# Substitutions in a minibinder against a NifU family protein

The target is a NifU family protein from Chloroflexota, or possibly one domain of it.

Target sequence: MTDQTTTDEQRLKDLLQNISSYMEQYHNGWVKYVEFDGKVLKVQLGGACNGCDLTQTTLNGWIAGTIKPFFPQIESVEAV

Starting binder: GEEEEEEPDNVEDLIKIVKKLLEKILKKAEGKMSPEQVEEIRKQFEEVIRWAEEHPDDPEAKFHLKFYAIVMRQFLKELEDS

Predicted complex (target, then binder):
């Protein structure tokens, strides 16, 4: 039986990679999966200041708000 | 195969895409998600759609809608695979 934590980790990595690819193409920014312990998703944000006024705090909030409805076990998304 | 990734760069067409994805997700999620979770998803997407309709020239509106479409497509795929 597949480890549930591993499955959620892979889902989040794929999701963040898809988001990062869009950010890299459009805003020269990126987001990277760091860690998920089952409640807290840690990401790293960078490069997001070219031509868009989106701070890392704003981007982190968007990621959290978009993801949480689909991953109800996530309590918070933290940028590290 | 990038024809669909050349989607219109306008908010109105992106809203149609997000609405269609939402309908598919909600139908696939019936019985798999609690009514509270379903309502939260609907409420959030309606809020984003309304904001985008009010700000069609804002680059954030298009960014948000594309951001949501990315997440929604992956979640729909996961529902189909589960």
């Amino acid at each position: 039986m597949t480890d549930q934590t591993t499955t959620d980790e892979q889902r989040l990595k794929d999701l963040l990679q898809n988001i990062s690819s869009y950010m890299e193409q459009y805003h020269n920014g990126w987001v990277k999966y760091v860690e998920f312990d089952g409640k807290v998703l840690k990401v790293q944000l960078g490069g997001a200041c070219n031509g868009c006024d989106l701070t890392q705090t704003t981007l982190n909030g968007w990621i959290a708000g978009t993801i949480k409805p689909f991953f109800p076990q996530i309590e918070s998304v933290e940028a590290v | 195969g990038e024809e669909e990734e050349e989607e219109p760069d306008n908010v109105e067409d992106l809203i149609k895409i997000v609405k269609k994805l939402l309908e598919k997700i909600l139908k696939k999620a019936e019985g798999k998600m609690s009514p509270e979770q379903v309502e939260e998803i609907r409420k959030q997407f309606e809020e984003v759609i309304r904001w985008a309709e009010e700000h069609p020239d804002d680059p954030e509106a298009k960014f948000h809608l594309k951001f949501y479409a990315i997440v929604m497509r992956q979640f729909l795929k996961e529902l189909e695979d589960s």

Every structure and effect we discuss is a computed prediction, with no experiment to confirm it.

## Trial 1: arginine in place of Gln44, methionine in place of Phe63

Should the binder adopt arginine in place of Gln44 and methionine in place of Phe63, it is predicted to hold the target more tightly. On helix 2, arginine repeats glutamine's contacts with the target's Gly65 backbone and Pro69. On helix 3, methionine meets the same target residues as phenylalanine: Tyr22, His27, Leu54, Leu59 and Trp62. Its flexibility may improve the fit, and the binder's Met72 now reaches target Phe70, but we cannot credit either substitution alone. The pair is kept, giving us a new parent sequence.

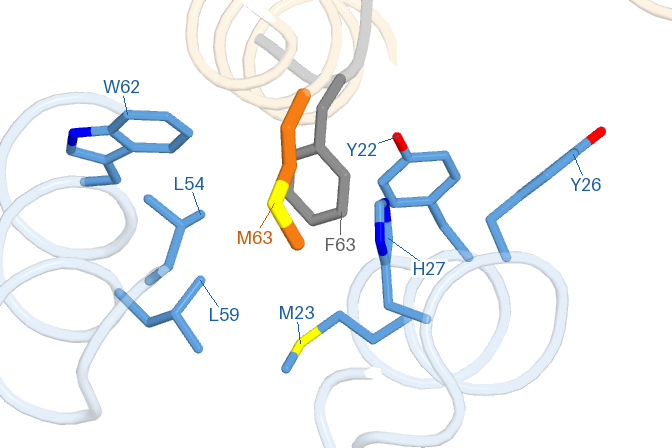
Methionine in place of Phe63 near target Tyr22, His27, Leu54 and Trp62, with the old side chain gray, the new one orange and target residues blue. Each close-up shows one of several predicted models, with close polar atoms joined by dashes; the text counts only contacts that most of the models share.

## Trial 2: arginine in place of His64, asparagine in place of Lys66

Should the binder carry arginine in place of His64 and asparagine in place of Lys66, its predicted affinity rises. Arginine lies against target Trp62, as histidine does. Asparagine keeps lysine's contact with target Tyr22 and adds a hydrogen bond, a plausible source of the gain. Elsewhere, the binder's Trp51 reaches target Trp62 while its Met63 leaves that ring, so the cause remains open. Both substitutions join the parent sequence.

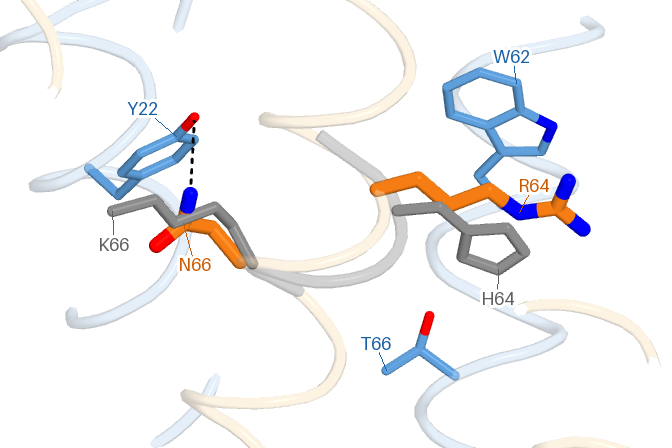
Arginine in place of His64 and asparagine in place of Lys66, with target Tyr22, Trp62 and Thr66.

## Trial 3: glutamine in place of Ile70

Glutamine in place of Ile70 is worth a look, because it sharply impairs predicted binding. Isoleucine, on helix 3, nestles against the target's Asn18, Ile19 and Tyr22. With glutamine, no reliable complex emerges. Presumably this largely hydrophobic spot cannot repay the cost of stripping water from an amide. Isoleucine stays.

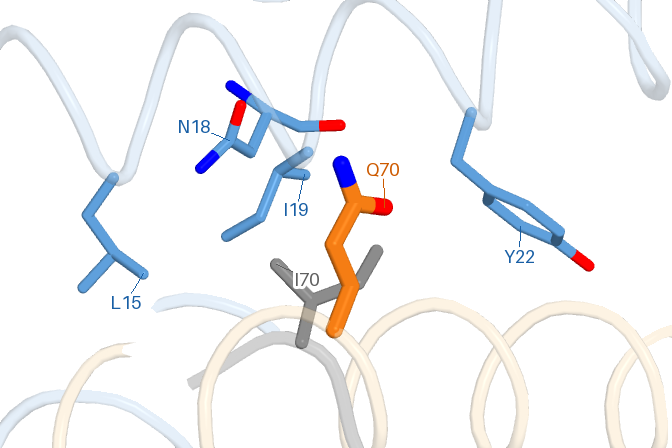
Glutamine in place of Ile70, laid onto the earlier pose beside target Leu15, Asn18, Ile19 and Tyr22.

## Trial 4: arginine in place of Pro59

Arginine in place of Pro59 yields a binder predicted to grip the target more firmly than the parent sequence does. Proline, at the start of helix 3, only grazes the target's His27 and Gly51. Arginine rests against His27 and hydrogen-bonds to it and to the backbones of target Tyr26 and Asn50. A long side chain tipped with hydrogen-bond donors seems to reach partners that proline cannot use. We carry it forward.

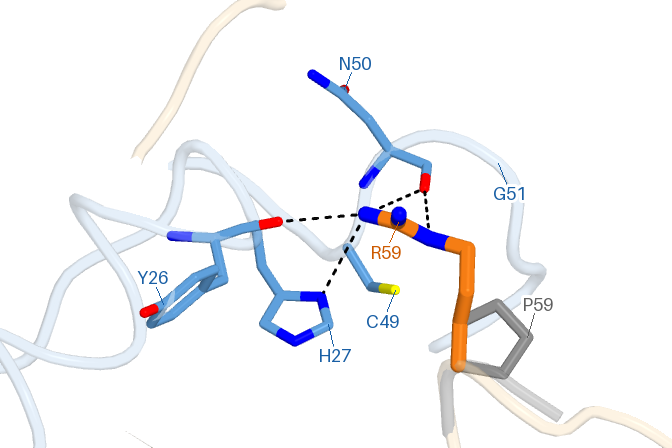
Arginine in place of Pro59, with target Tyr26, His27, Asn50 and Gly51.

## Trial 5: methionine in place of Leu22, alanine in place of Glu60

Should methionine in place of Leu22 and alanine in place of Glu60 be adopted, we expect the target to be held about equally tightly. Binder position 22, on helix 1, has no lasting target contact either way. Alanine gives up glutamate's hydrogen bond to the target's Asp53 backbone but still touches Cys52, Leu54 and Trp62, so that bond appears dispensable. The parent sequence stands.

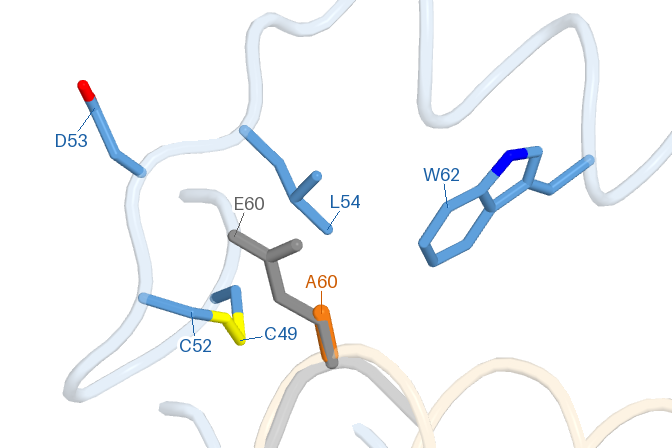
Alanine in place of Glu60, with target Cys52, Asp53, Leu54 and Trp62.

## Trial 6: methionine in place of Gln74

Should the binder carry methionine in place of Gln74, its predicted affinity holds about steady. Glutamine, on helix 3, hydrogen-bonds to the target's Arg11 backbone and touches Leu15. Methionine loses the bond, keeps Leu15 and adds target Phe71. Nonpolar contact may offset the lost bond, and we keep glutamine.

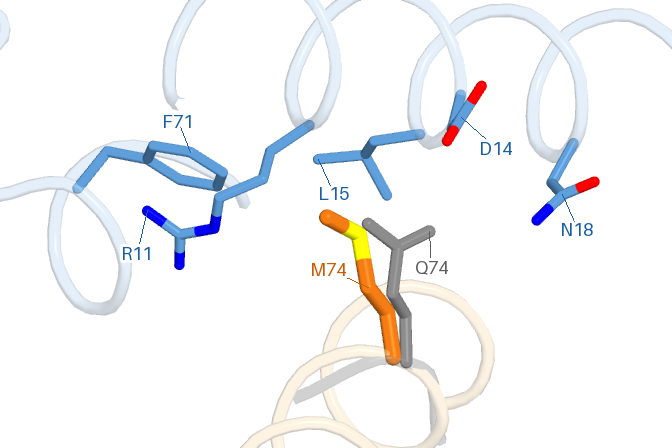
Methionine in place of Gln74, with target Arg11, Leu15 and Phe71.

## Trial 7: asparagine in place of Glu3, methionine in place of Trp51

Asparagine in place of Glu3 with methionine in place of Trp51 merits a look, because the pair weakens predicted binding. Neither residue at binder position 3 engages the target steadily. Tryptophan on helix 2 meets target Trp62, while methionine loses that contact, and the binder's Arg59 lets go of target Tyr26 and His27. The missing ring is the likelier cause, though it is not isolated. Neither substitution is kept.

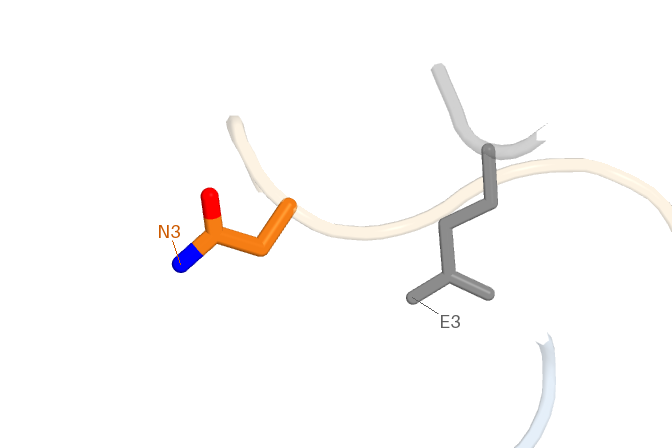
Asparagine in place of Glu3, with the old binder laid onto the new pose and no target residue close enough to draw.

## Trial 8: glycine in place of Glu3, leucine in place of Val11

Glycine in place of Glu3 and leucine in place of Val11 yield a binder with about the same predicted grip as the parent sequence. Glycine, in the opening loop, merely brushes target Asn28, and position 11 on helix 1 stays out of the interface. Losing the binder's Glu3 looks harmless, which strengthens our suspicion about its Trp51. We keep neither substitution.

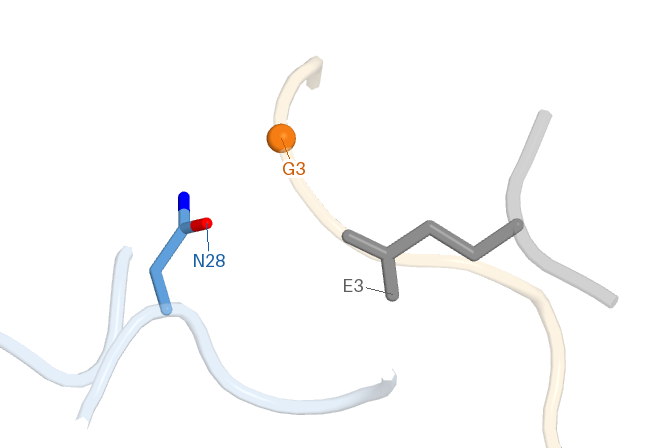
Glycine in place of Glu3 near target Asn28, with the old binder laid onto the new pose.

## Trial 9: alanine in place of Arg44, histidine in place of Phe67

Should alanine in place of Arg44 and histidine in place of Phe67 be adopted, the target is predicted to be held far more weakly. In the parent sequence, arginine touches target Pro69, and phenylalanine on helix 3 sits among the target's Ile19, Tyr22, Met23, Trp62, Ile63 and Thr66. The variant has no trustworthy pose. A polar ring probably suits that greasy pocket poorly, although the alanine may contribute. Both are dropped.

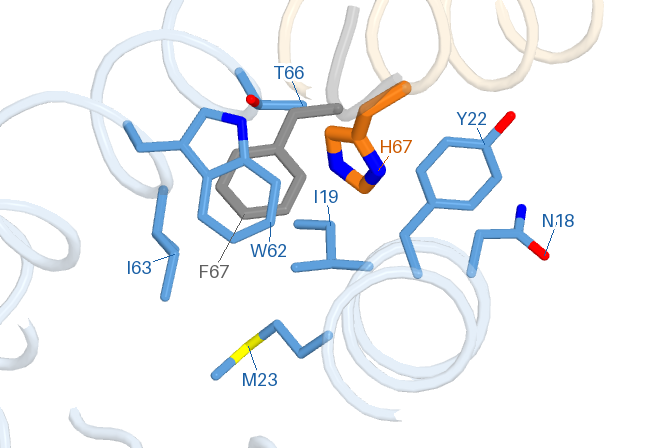
Histidine in place of Phe67, with target Ile19, Tyr22, Met23, Trp62 and Ile63.

## Trial 10: methionine in place of Leu22, alanine in place of Val71

Should the binder carry methionine in place of Leu22 and alanine in place of Val71, its computed affinity is about unchanged. Binder position 22 again stays clear of the target. Alanine on helix 3 loses valine's contact with target Thr66 but retains Leu15 and Phe70, so a small nonpolar group seems enough. The parent sequence stays.

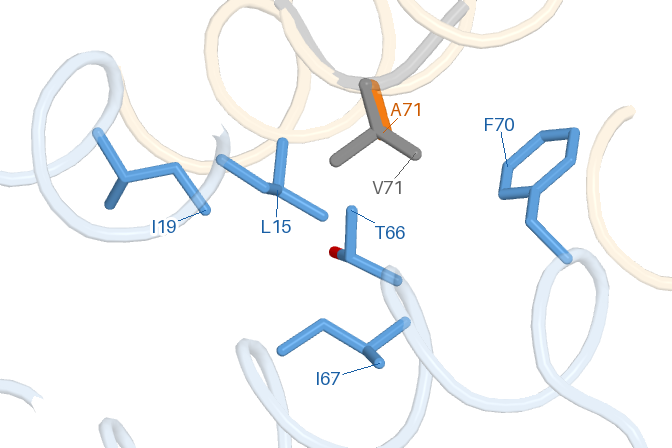
Alanine in place of Val71, with target Leu15, Thr66 and Phe70.

## Trial 11: methionine in place of Tyr68 and of Gln74

Methionine in place of both Tyr68 and Gln74 is worth a look, because it hardly moves predicted binding. Tyrosine on helix 3 leans on target Thr66, which its replacement only skims. The binder's Met74 again trades a hydrogen bond for contact with target Phe71. Since that trade is neutral alone, the tyrosine ring seems to add little. Neither substitution is retained.

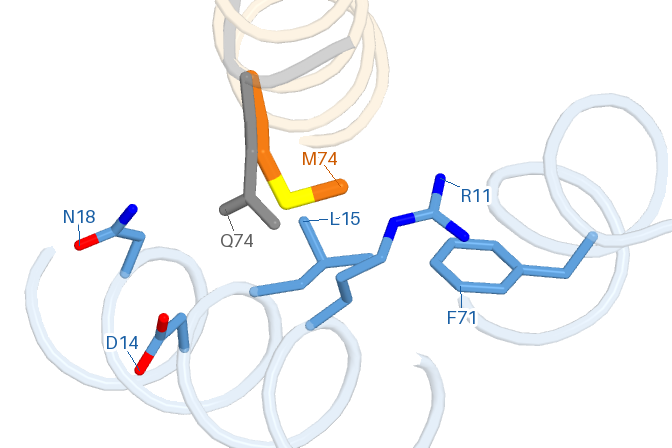
Methionine in place of Gln74, with target Arg11, Asp14, Leu15 and Phe71.

## Trial 12: proline in place of Glu7, lysine in place of Glu78

Proline in place of Glu7 and lysine in place of Glu78 yield a binder expected to grip less firmly than the parent sequence. The binder's loop position 7 grazes target Tyr26 either way. Late in helix 3, Glu78 forms a salt bridge with target Arg11, and lysine turns it into a meeting of positive charges. Repulsion is the natural reading, though the proline could share the blame. We discard both.

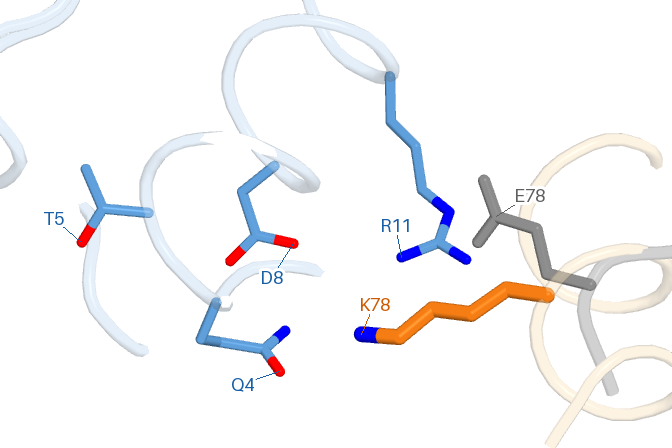
Lysine in place of Glu78, with target Asp8 and Arg11.

## Trial 13: methionine in place of Leu22

Should methionine in place of Leu22 be adopted alone, the modelled hold on the target is about equally tight. Neither side chain makes lasting target contact. The binder's Arg59 loses its hydrogen bond to target His27, apparently at little cost. Leucine stays.

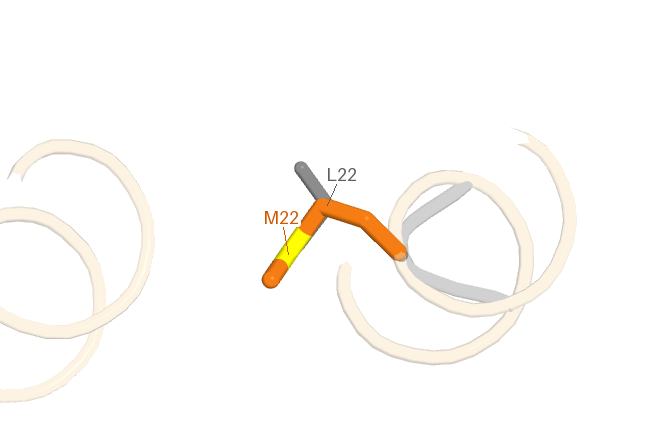
Methionine in place of Leu22, with no target residue close enough to draw.

## Trial 14: alanine in place of Leu26

Should the binder carry alanine in place of Leu26, its expected affinity holds roughly steady. This helix 1 position lies outside the interface before and after. That tells us little about the binder's own stability, and the parent sequence is unchanged.

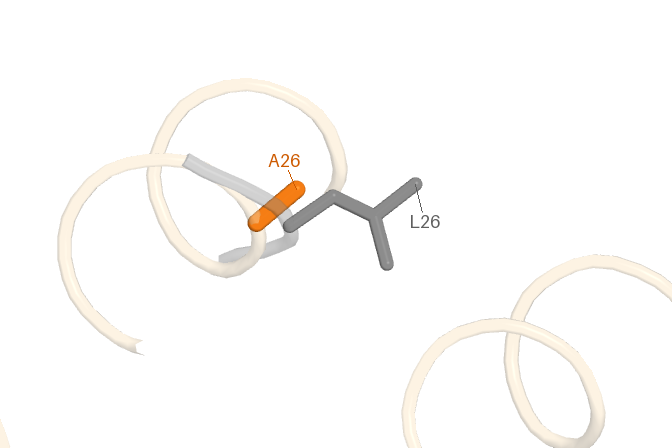
Alanine in place of Leu26, with no target residue close enough to draw.

## Trial 15: arginine in place of Lys24

Arginine in place of Lys24 deserves a look, because it leaves predicted binding much as it is. The helix 1 position keeps its positive charge and remains out of steady contact with the target. We keep lysine.

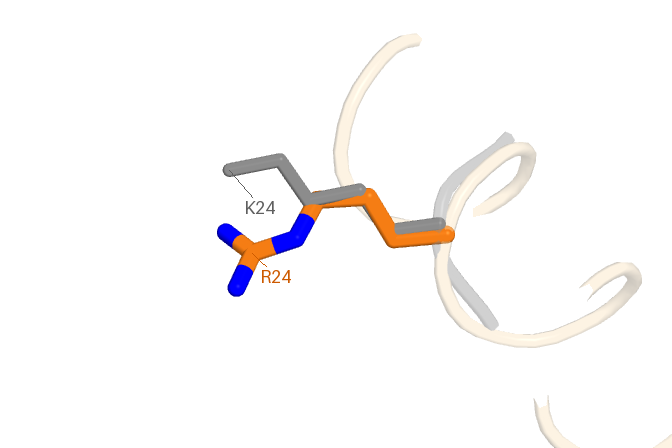
Arginine in place of Lys24, with no target residue close enough to draw.

## Trial 16: threonine in place of Asp57, tryptophan in place of Phe75

Threonine in place of Asp57 and tryptophan in place of Phe75 yield a binder with a weaker predicted grip than the parent sequence. Threonine loses the loop aspartate's faint contact with target Gly51 and Cys52. Tryptophan on helix 3 keeps target Phe70 and adds Arg11 and Phe71. Yet the binder's Gln37 and Arg44 slip from target Pro72 and Pro69, respectively. Perhaps the larger ring nudges helix 2 away, though we cannot separate the substitutions. Both are set aside.

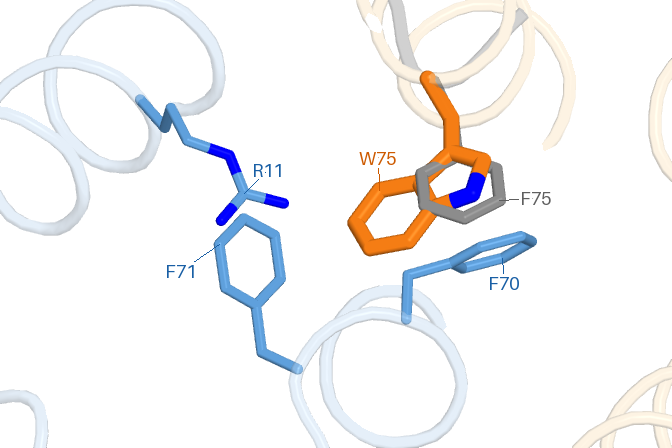
Tryptophan in place of Phe75, with target Arg11, Phe70 and Phe71.

## Trial 17: arginine in place of Glu5, glutamate in place of Arg64

Should arginine in place of Glu5 and glutamate in place of Arg64 be adopted, we expect the target to be held more weakly. The binder's Glu5, in the opening loop, rests on target Tyr26, which arginine only brushes. Its position 64 still touches target Trp62, but without the positive charge that can favor an aromatic face. The binder also loses Trp51's contact and Arg59's bonds to the target backbone. Either charge reversal could be responsible, and neither is kept.

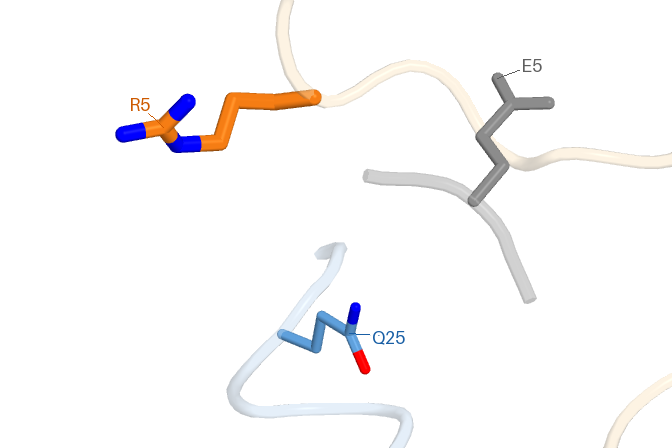
Arginine in place of Glu5 near target Gln25, with the old binder laid onto the new pose.

## Trial 18: alanine in place of Phe67

Should the binder carry alanine in place of Phe67, its predicted affinity falls. Of the target pocket that phenylalanine fills, alanine reaches only Trp62, and the binder's Trp51 and Glu60 lose that ring. Together with the histidine trial, this suggests that the pocket needs both bulk and nonpolar character. Phenylalanine stays.

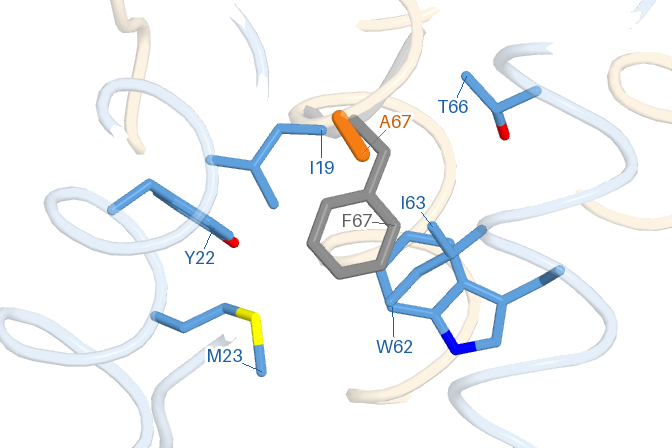
Alanine in place of Phe67, with target Ile19, Tyr22, Met23, Trp62 and Ile63.

## Trial 19: methionine in place of Ile70, leucine in place of Met72

Methionine in place of Ile70 with leucine in place of Met72 is worth a look, because the pair impairs predicted binding. The new methionine keeps the target's Asn18, Ile19 and Tyr22, and leucine keeps target Phe70, so these contacts do not explain the decline. Farther off, the binder's Arg59 leaves target His27. Isoleucine's branched shape may matter, since glutamine lacks it too, but the leucine is not tested alone. Neither is kept.

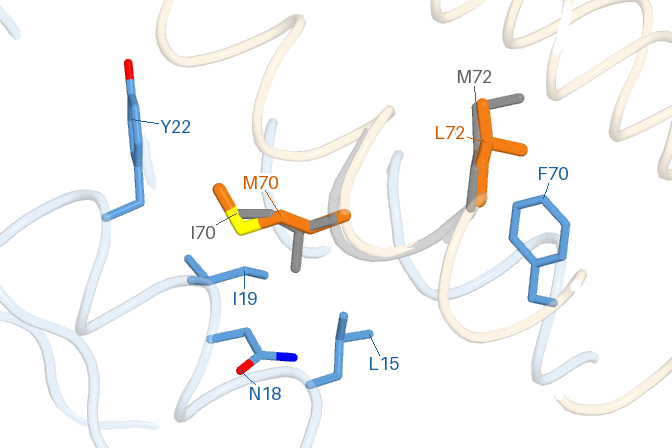
Methionine in place of Ile70 and leucine in place of Met72, with target Asn18, Ile19, Tyr22 and Phe70.

## What this target wants from a binder

The best design is the one from trial 4, carrying Arg44, Arg59, Met63, Arg64 and Asn66. It has a confidently modelled interface and is predicted to bind far better than the starting binder.

Final binder: GEEEEEEPDNVEDLIKIVKKLLEKILKKAEGKMSPEQVEEIRKRFEEVIRWAEEHPDDREAKMRLNFYAIVMRQFLKELEDS

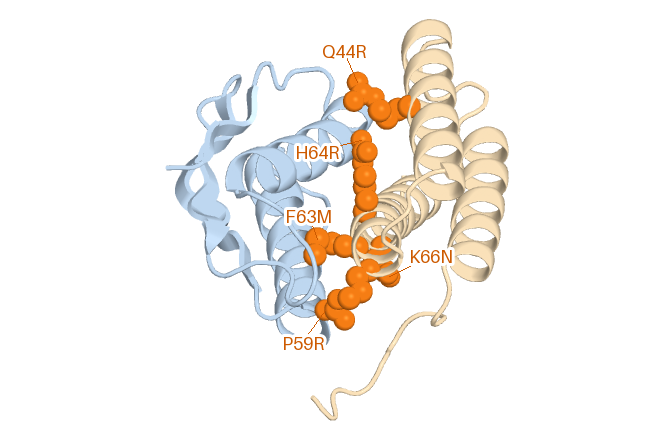
The final complex, with the target pale blue, the binder pale orange and side chains that differ from the start as orange spheres.

The predictions favor a hydrophobic center on the binder's helix 3, with a large nonpolar ring at position 67 and isoleucine at 70, both facing the target's Ile19 and Tyr22. On either side, they favor arginine at binder position 59, reaching the target's Tyr26, His27 and Asn50, and probably an acid at 78, opposite target Arg11.

With less certainty, because the evidence comes from paired substitutions, they favor the binder's Trp51 and Arg64 against target Trp62, its Met63 and Asn66 beside target Tyr22, and its Arg44 at target Pro69. Binder positions 60, 68, 71 and 74 tolerate the replacements tried, and the helix 1 substitutions make little difference.

Above all, the predictions argue against making the center polar or shrinking the binder's Phe67. More tentatively, they warn against a positive charge facing target Arg11 and a larger ring at binder position 75.